The target was an antitoxin VbhA domain-containing protein from Mycobacteriales, possibly a single domain of it: MPGFVVEFNRRTRERRVREFDDPGDAMRMRLQLESERVDGDIEIAALTSKSLETLQRTHSRYFTGKELTAI

The starting antibody Fv, numbered sequentially along each chain, was: VH: QVQLVQSGAEVKKPGASVKVSCKASGYNIAYHETNWMRQAPGQGLEWMGWIFASLGLTKYADKFQGRVTFTLDTSISTAYMELSRLRSDDTAVYYCARYNFATRYFVYWGQGTLVTVSS VL: DVVMTQSPLSLPVTLGQPASISCRSSQSLLHLSGYTYLHWYLQKPGQSPQLLIYKVSNRASGVPDRFSGSGSGTDFTLKISRVEAEDVGVYYCMQASVTPITFGQGTKLEIK

The structures and binding effects described here were all computed, and would need confirming by experiment.

The first design combined VH F101->M in CDR-H3 with VL T99->S in CDR-L3. The phenylalanine had rested against target R28 and M29, while the threonine made no lasting contact. With both mutations in place, predicted binding was stronger than for the start, and this became the running best. The methionine kept both neighbours, reached target D25 and Q32, and hydrogen-bonded to Q32 through its backbone. VH N100 also bonded to that glutamine, and VH A102 and R104 settled against target M29 and F20, respectively. A flexible side chain probably helped the loop fit the target helix, although neither mutation was tested alone.

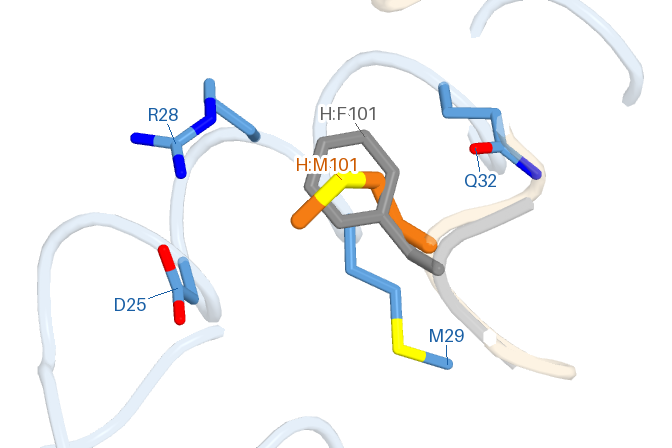
VH F101->M, with the old side chain in gray, the new one in orange, and target D25, R28, M29 and Q32 in blue. In every panel, a dashed line is a polar contact in that particular model; the discussion ignores those that don't recur across predictions.

Next came VH L55->I in CDR-H2, where the leucine lay against target L31. When this mutation was made, predicted binding went down. Isoleucine still touched L31, but VH N100 and M101 lost their hydrogen bonds to target Q32. Moving the branch closer to the backbone may have shifted the fit across the interface.

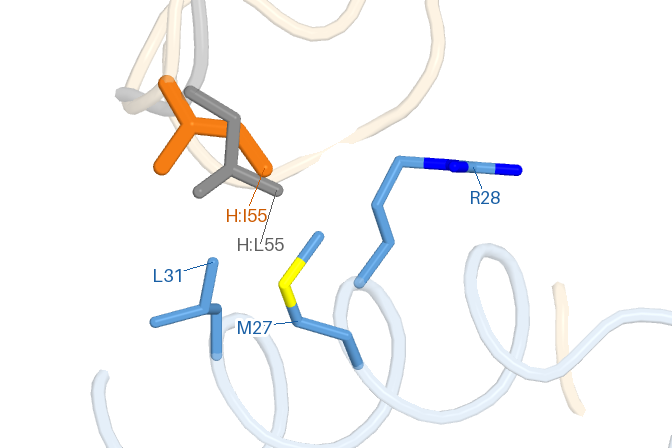
VH L55->I beside target M27, R28 and L31.

VH F52->Y added a hydroxyl to a CDR-H2 ring that sat against target R28 and L31. The modelled interaction between the target and this variant suffered badly. No reliable binding arrangement emerged, so we could only infer that the site had no room for a polar tip.

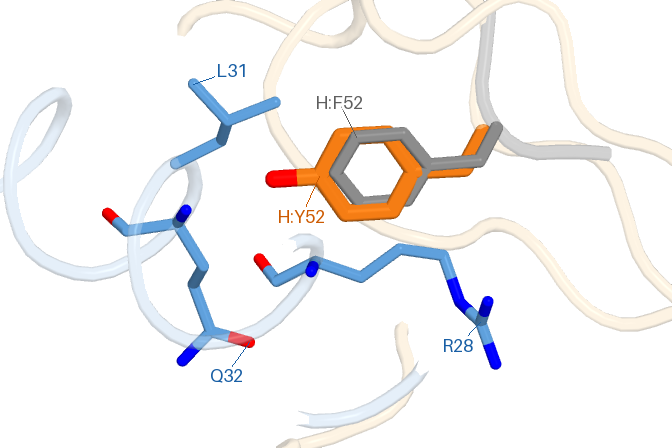
VH F52->Y overlaid on the earlier design's pose, with target R28, L31 and Q32.

The following design paired VH F52->D with VL Y35->M in CDR-L1, replacing the ring on target R28 and L31 and a tyrosine that touched target A70. Against the running best, the pair was predicted to leave a far poorer binder. The antibody could not be placed with confidence. Losing either aromatic surface might have been responsible, and the two effects could not be separated.

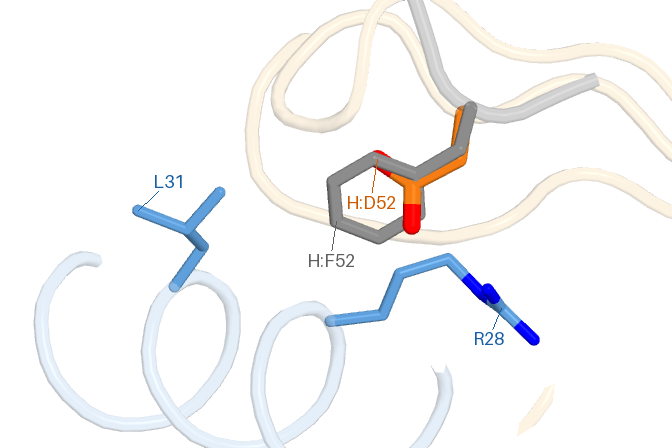
VH F52->D overlaid on the earlier design's pose, with target R28 and L31.

Back in CDR-H3, VH A102->W replaced an alanine that touched target M29 and made a backbone hydrogen bond to target R18. In silico, this variant's affinity declined sharply relative to the running best. Its contacts were uncertain, but tryptophan was probably too bulky for the space the methyl group had occupied.

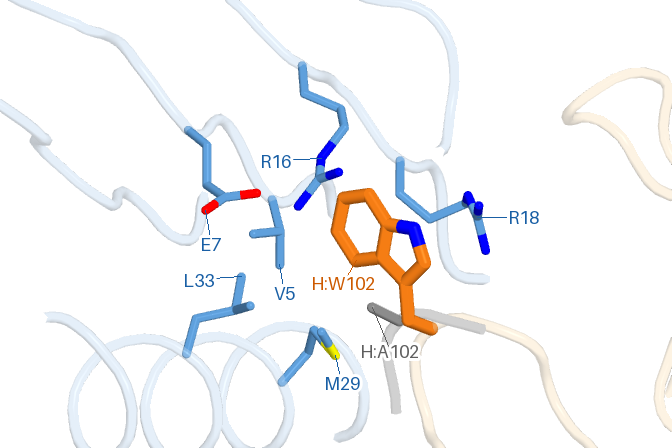
VH A102->W among target V5, E7, R16, R18, M29 and L33.

In CDR-L1, VL S33->T altered a serine that only grazed target E19. With threonine in place, computed binding was much weaker than for the running best. The new residue pressed more closely on E19, while VH A102 lost its bond to target R18 and VH R104 came away from target F20. The extra methyl may have made a local contact at the expense of CDR-H3.

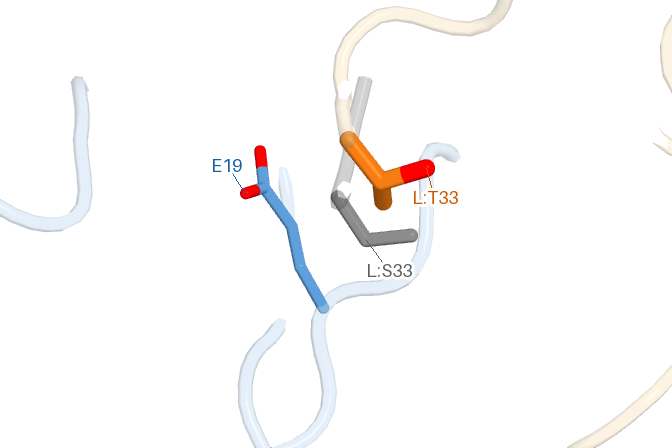
VL S33->T beside target E19.

VH L55->D put a carboxylate where leucine had met target L31. Once that was done, predicted binding went down steeply, and the complex had no dependable structure. A charged group was presumably a poor partner for the target leucine, since it would have to shed water without finding an opposite charge.

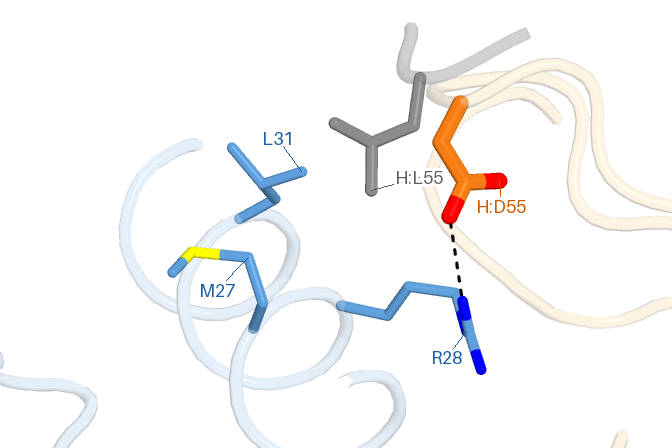
VH L55->D near target M27, R28 and L31.

Then came VH Y31->F with VH M101->Q. The CDR-H1 tyrosine had leaned on target L31 and S35, and the methionine had spanned target D25, R28, M29 and Q32. The predicted interaction with this double variant suffered greatly, and no trustworthy contacts could be read. The missing hydroxyl, the more polar side chain at VH 101, or both could have been the cause.

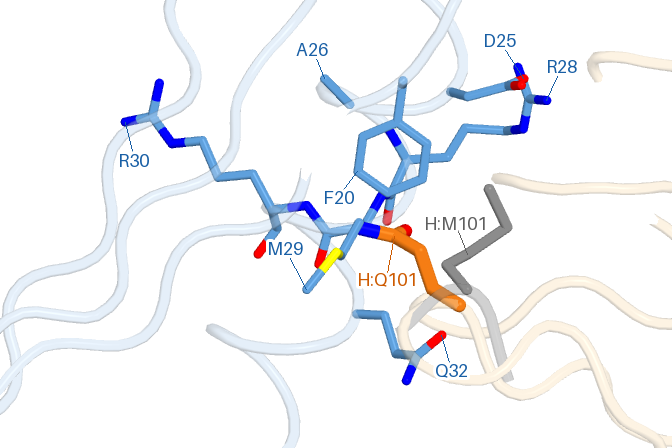
VH M101->Q overlaid on the earlier design's pose, with target F20, D25, A26, R28, M29, R30 and Q32.

VH H32->F changed a CDR-H1 histidine that touched target Q32 and hydrogen-bonded to target E36. Against the running best, it was predicted to leave binding essentially unchanged, and it was not kept. Phenylalanine lay against both residues, so its packing may have made up for the missing hydrogen bond.

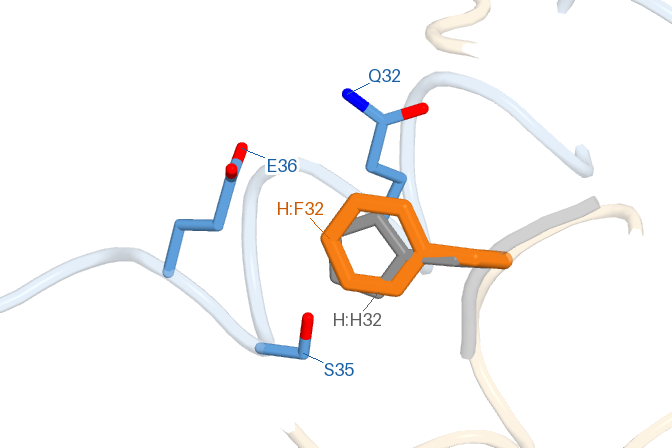
VH H32->F with target Q32, S35 and E36.

VH M101->Y put a ring back where methionine contacted target D25, R28, M29 and Q32. In silico, affinity declined relative to the running best. Tyrosine hydrogen-bonded to R28 but let go of Q32, as did VH N100, and the salt bridge from VH E33 to target R28 disappeared. The rigid ring seemed to cost the surrounding network more than its new bond returned.

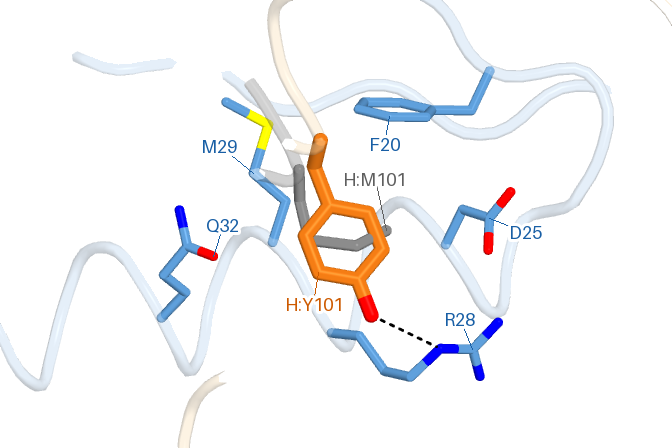
VH M101->Y among target F20, D25, R28, M29 and Q32.

VH F52->R exchanged the ring on target R28 and L31 for a long, positive side chain. With arginine in place, predicted binding was far weaker than for the running best. There was no convincing pose to inspect, though lost ring packing and repulsion from target R28 were both plausible reasons.

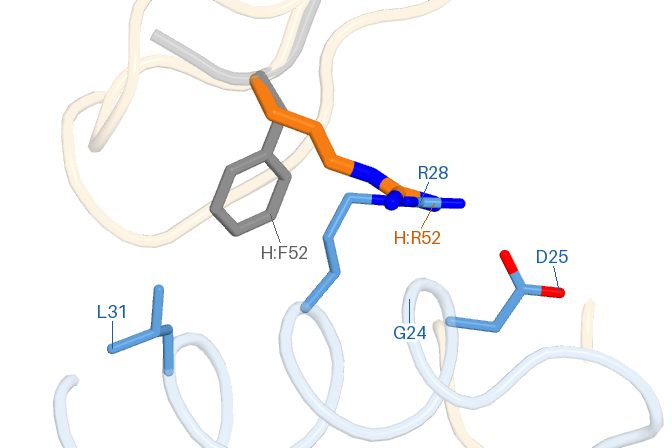
VH F52->R overlaid on the earlier design's pose, with target G24, D25, R28 and L31.

VH M101->V shortened the side chain that stretched across target D25, R28, M29 and Q32. When valine went in, modelled binding dropped a long way, and the antibody's placement became uncertain. Being hydrophobic was apparently not enough here, and a short, branched residue probably lacked methionine's reach and flexibility.

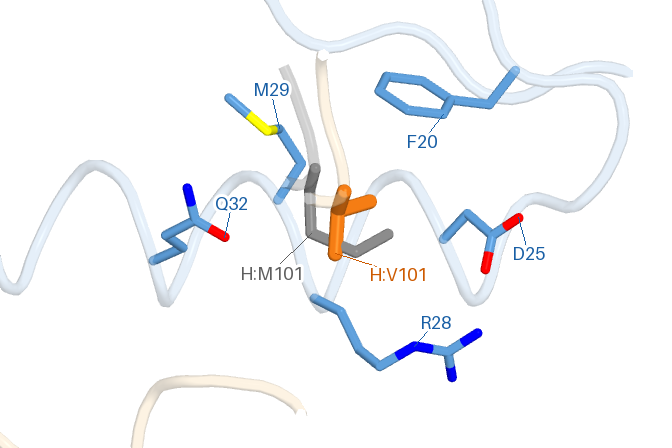
VH M101->V among target F20, D25, R28, M29 and Q32.

VH L55->F enlarged the leucine that rested on target L31. The computed interaction between the target and this variant suffered severely, leaving no credible set of contacts. Taken with isoleucine and aspartate, the result suggested that this position depended on leucine's shape as well as its nonpolar character.

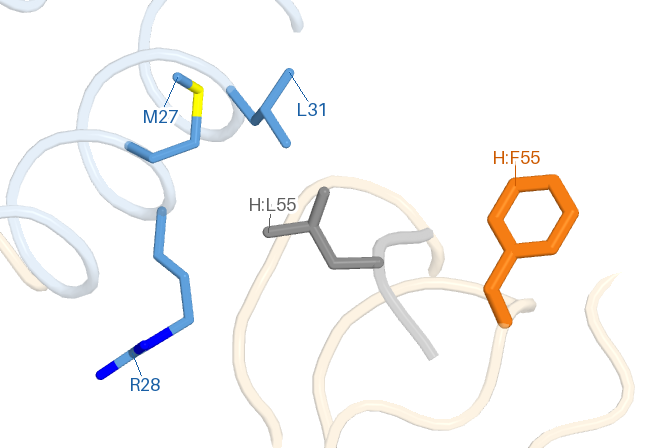
VH L55->F overlaid on the earlier design's pose, with target M27, R28 and L31.

One residue earlier, VH S54->K replaced a serine that just brushed target L31. Against the running best, it was predicted to make a better binder, and it was carried forward. Lysine also only skimmed L31, and the new contact appeared elsewhere, between VL L32 and target D21. The local contacts did not explain the gain.

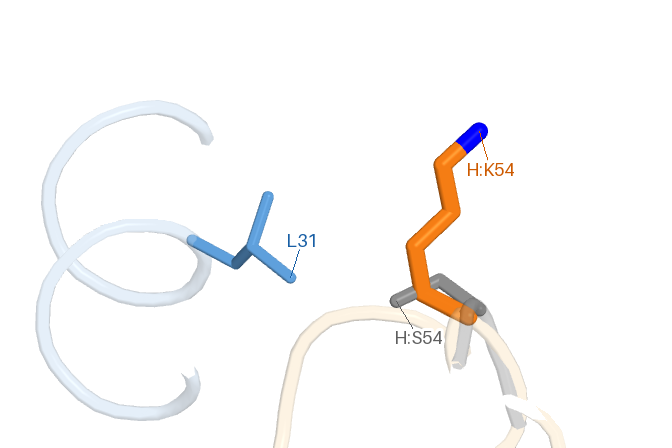
VH S54->K beside target L31.

On this new background, VH H32->F was tried again, with the histidine now resting against target Q32 and E36. In silico, the variant's affinity was on par with the running best, so histidine stayed. Phenylalanine kept both contacts, which again suggested that either ring could cover this patch.

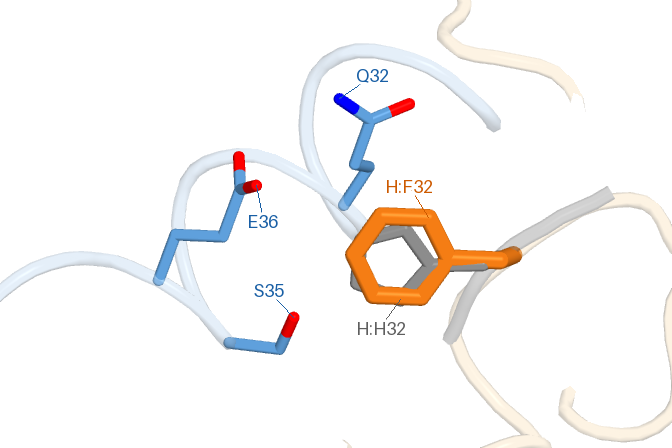
VH H32->F alongside target Q32, S35 and E36.

VL Y37->D placed an acid in CDR-L1, where tyrosine had made only glancing contact with target R18. With aspartate in place, predicted binding was stronger, and this design became the running best. The aspartate formed a salt bridge with R18. That charge pairing apparently outweighed losses nearby, including the hydrogen bonds from VH A102 to target R18 and from VH R104 to the backbone of target E19.

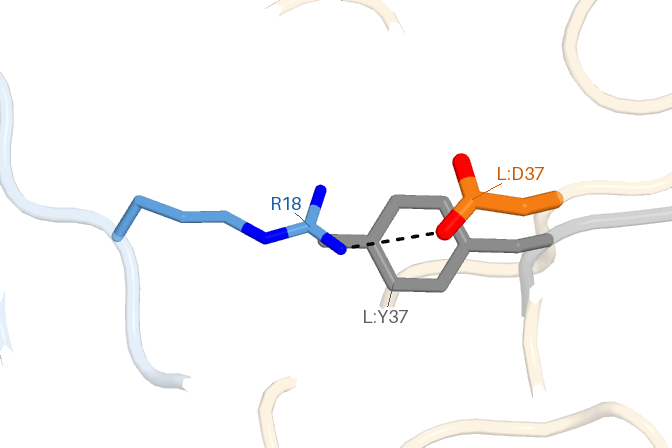
VL Y37->D beside target R18.

In the same loop, VL L32->S trimmed a leucine that scarcely reached target E19. When this mutation was made, predicted binding stayed put, and the running best was retained. Serine had no persistent contact with the target, so the leucine had probably contributed little at this edge.

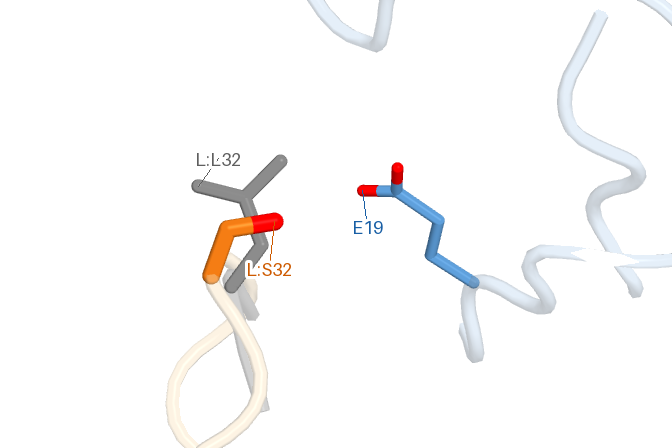
VL L32->S near target E19.

VH F52->E offered a negative charge in place of the ring on target R28 and L31. The modelled interaction with this variant suffered heavily, and no well-defined complex emerged. Glutamate could in principle have paired with R28, but the likeliest reading was that this site called for a flat, nonpolar face.

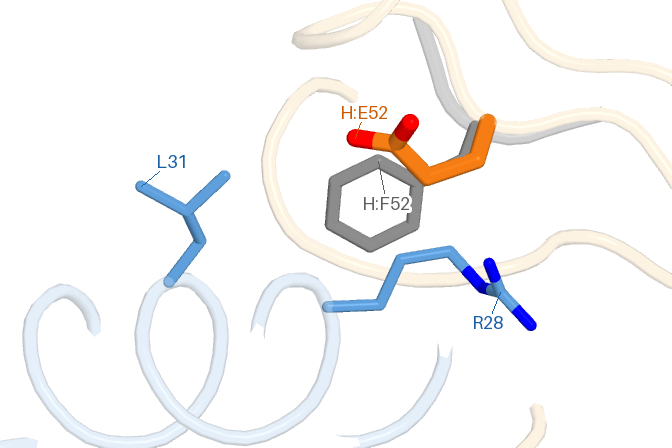
VH F52->E overlaid on the earlier design's pose, with target R28 and L31.

The best design overall carried VH S54->K, VH F101->M, VL Y37->D and VL T99->S. It had a confidently modelled interface and was predicted to bind far better than the start: VH: QVQLVQSGAEVKKPGASVKVSCKASGYNIAYHETNWMRQAPGQGLEWMGWIFAKLGLTKYADKFQGRVTFTLDTSISTAYMELSRLRSDDTAVYYCARYNMATRYFVYWGQGTLVTVSS VL: DVVMTQSPLSLPVTLGQPASISCRSSQSLLHLSGYTDLHWYLQKPGQSPQLLIYKVSNRASGVPDRFSGSGSGTDFTLKISRVEAEDVGVYYCMQASVSPITFGQGTKLEIK

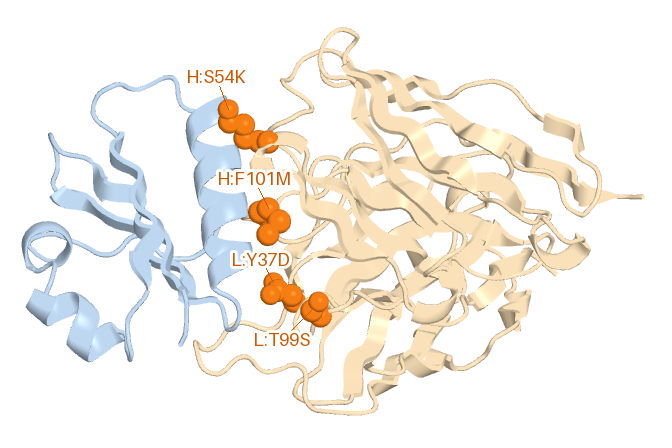
The final complex, with the target in pale blue, the binder in pale orange, and side chains that differ from the start as orange spheres.

So what did this target want from a binder? The predictions favored closely fitted, largely nonpolar packing along its helix: phenylalanine at VH 52 against target R28 and L31, leucine at VH 55 against L31, flexible methionine at VH 101 across D25, R28 and M29, and a small alanine at VH 102 against M29. Around that core, VH E33 and W50 held target R28, VH Y31 covered target L31 and S35, and VH N100 and the M101 backbone hydrogen-bonded to target Q32.

Toward the edges, the predictions favored an acid at VL 37 to pair with R18 on the target's strand, and lysine at VH 54 for reasons that remained unclear. VH 32 accepted histidine or phenylalanine, and VL 32 leucine or serine. The things to avoid, on these predictions, were a charge or hydroxyl at VH 52, a new shape or an acid at VH 55, a ring or a short branched residue at VH 101, and added bulk at VH 102 or VL 33.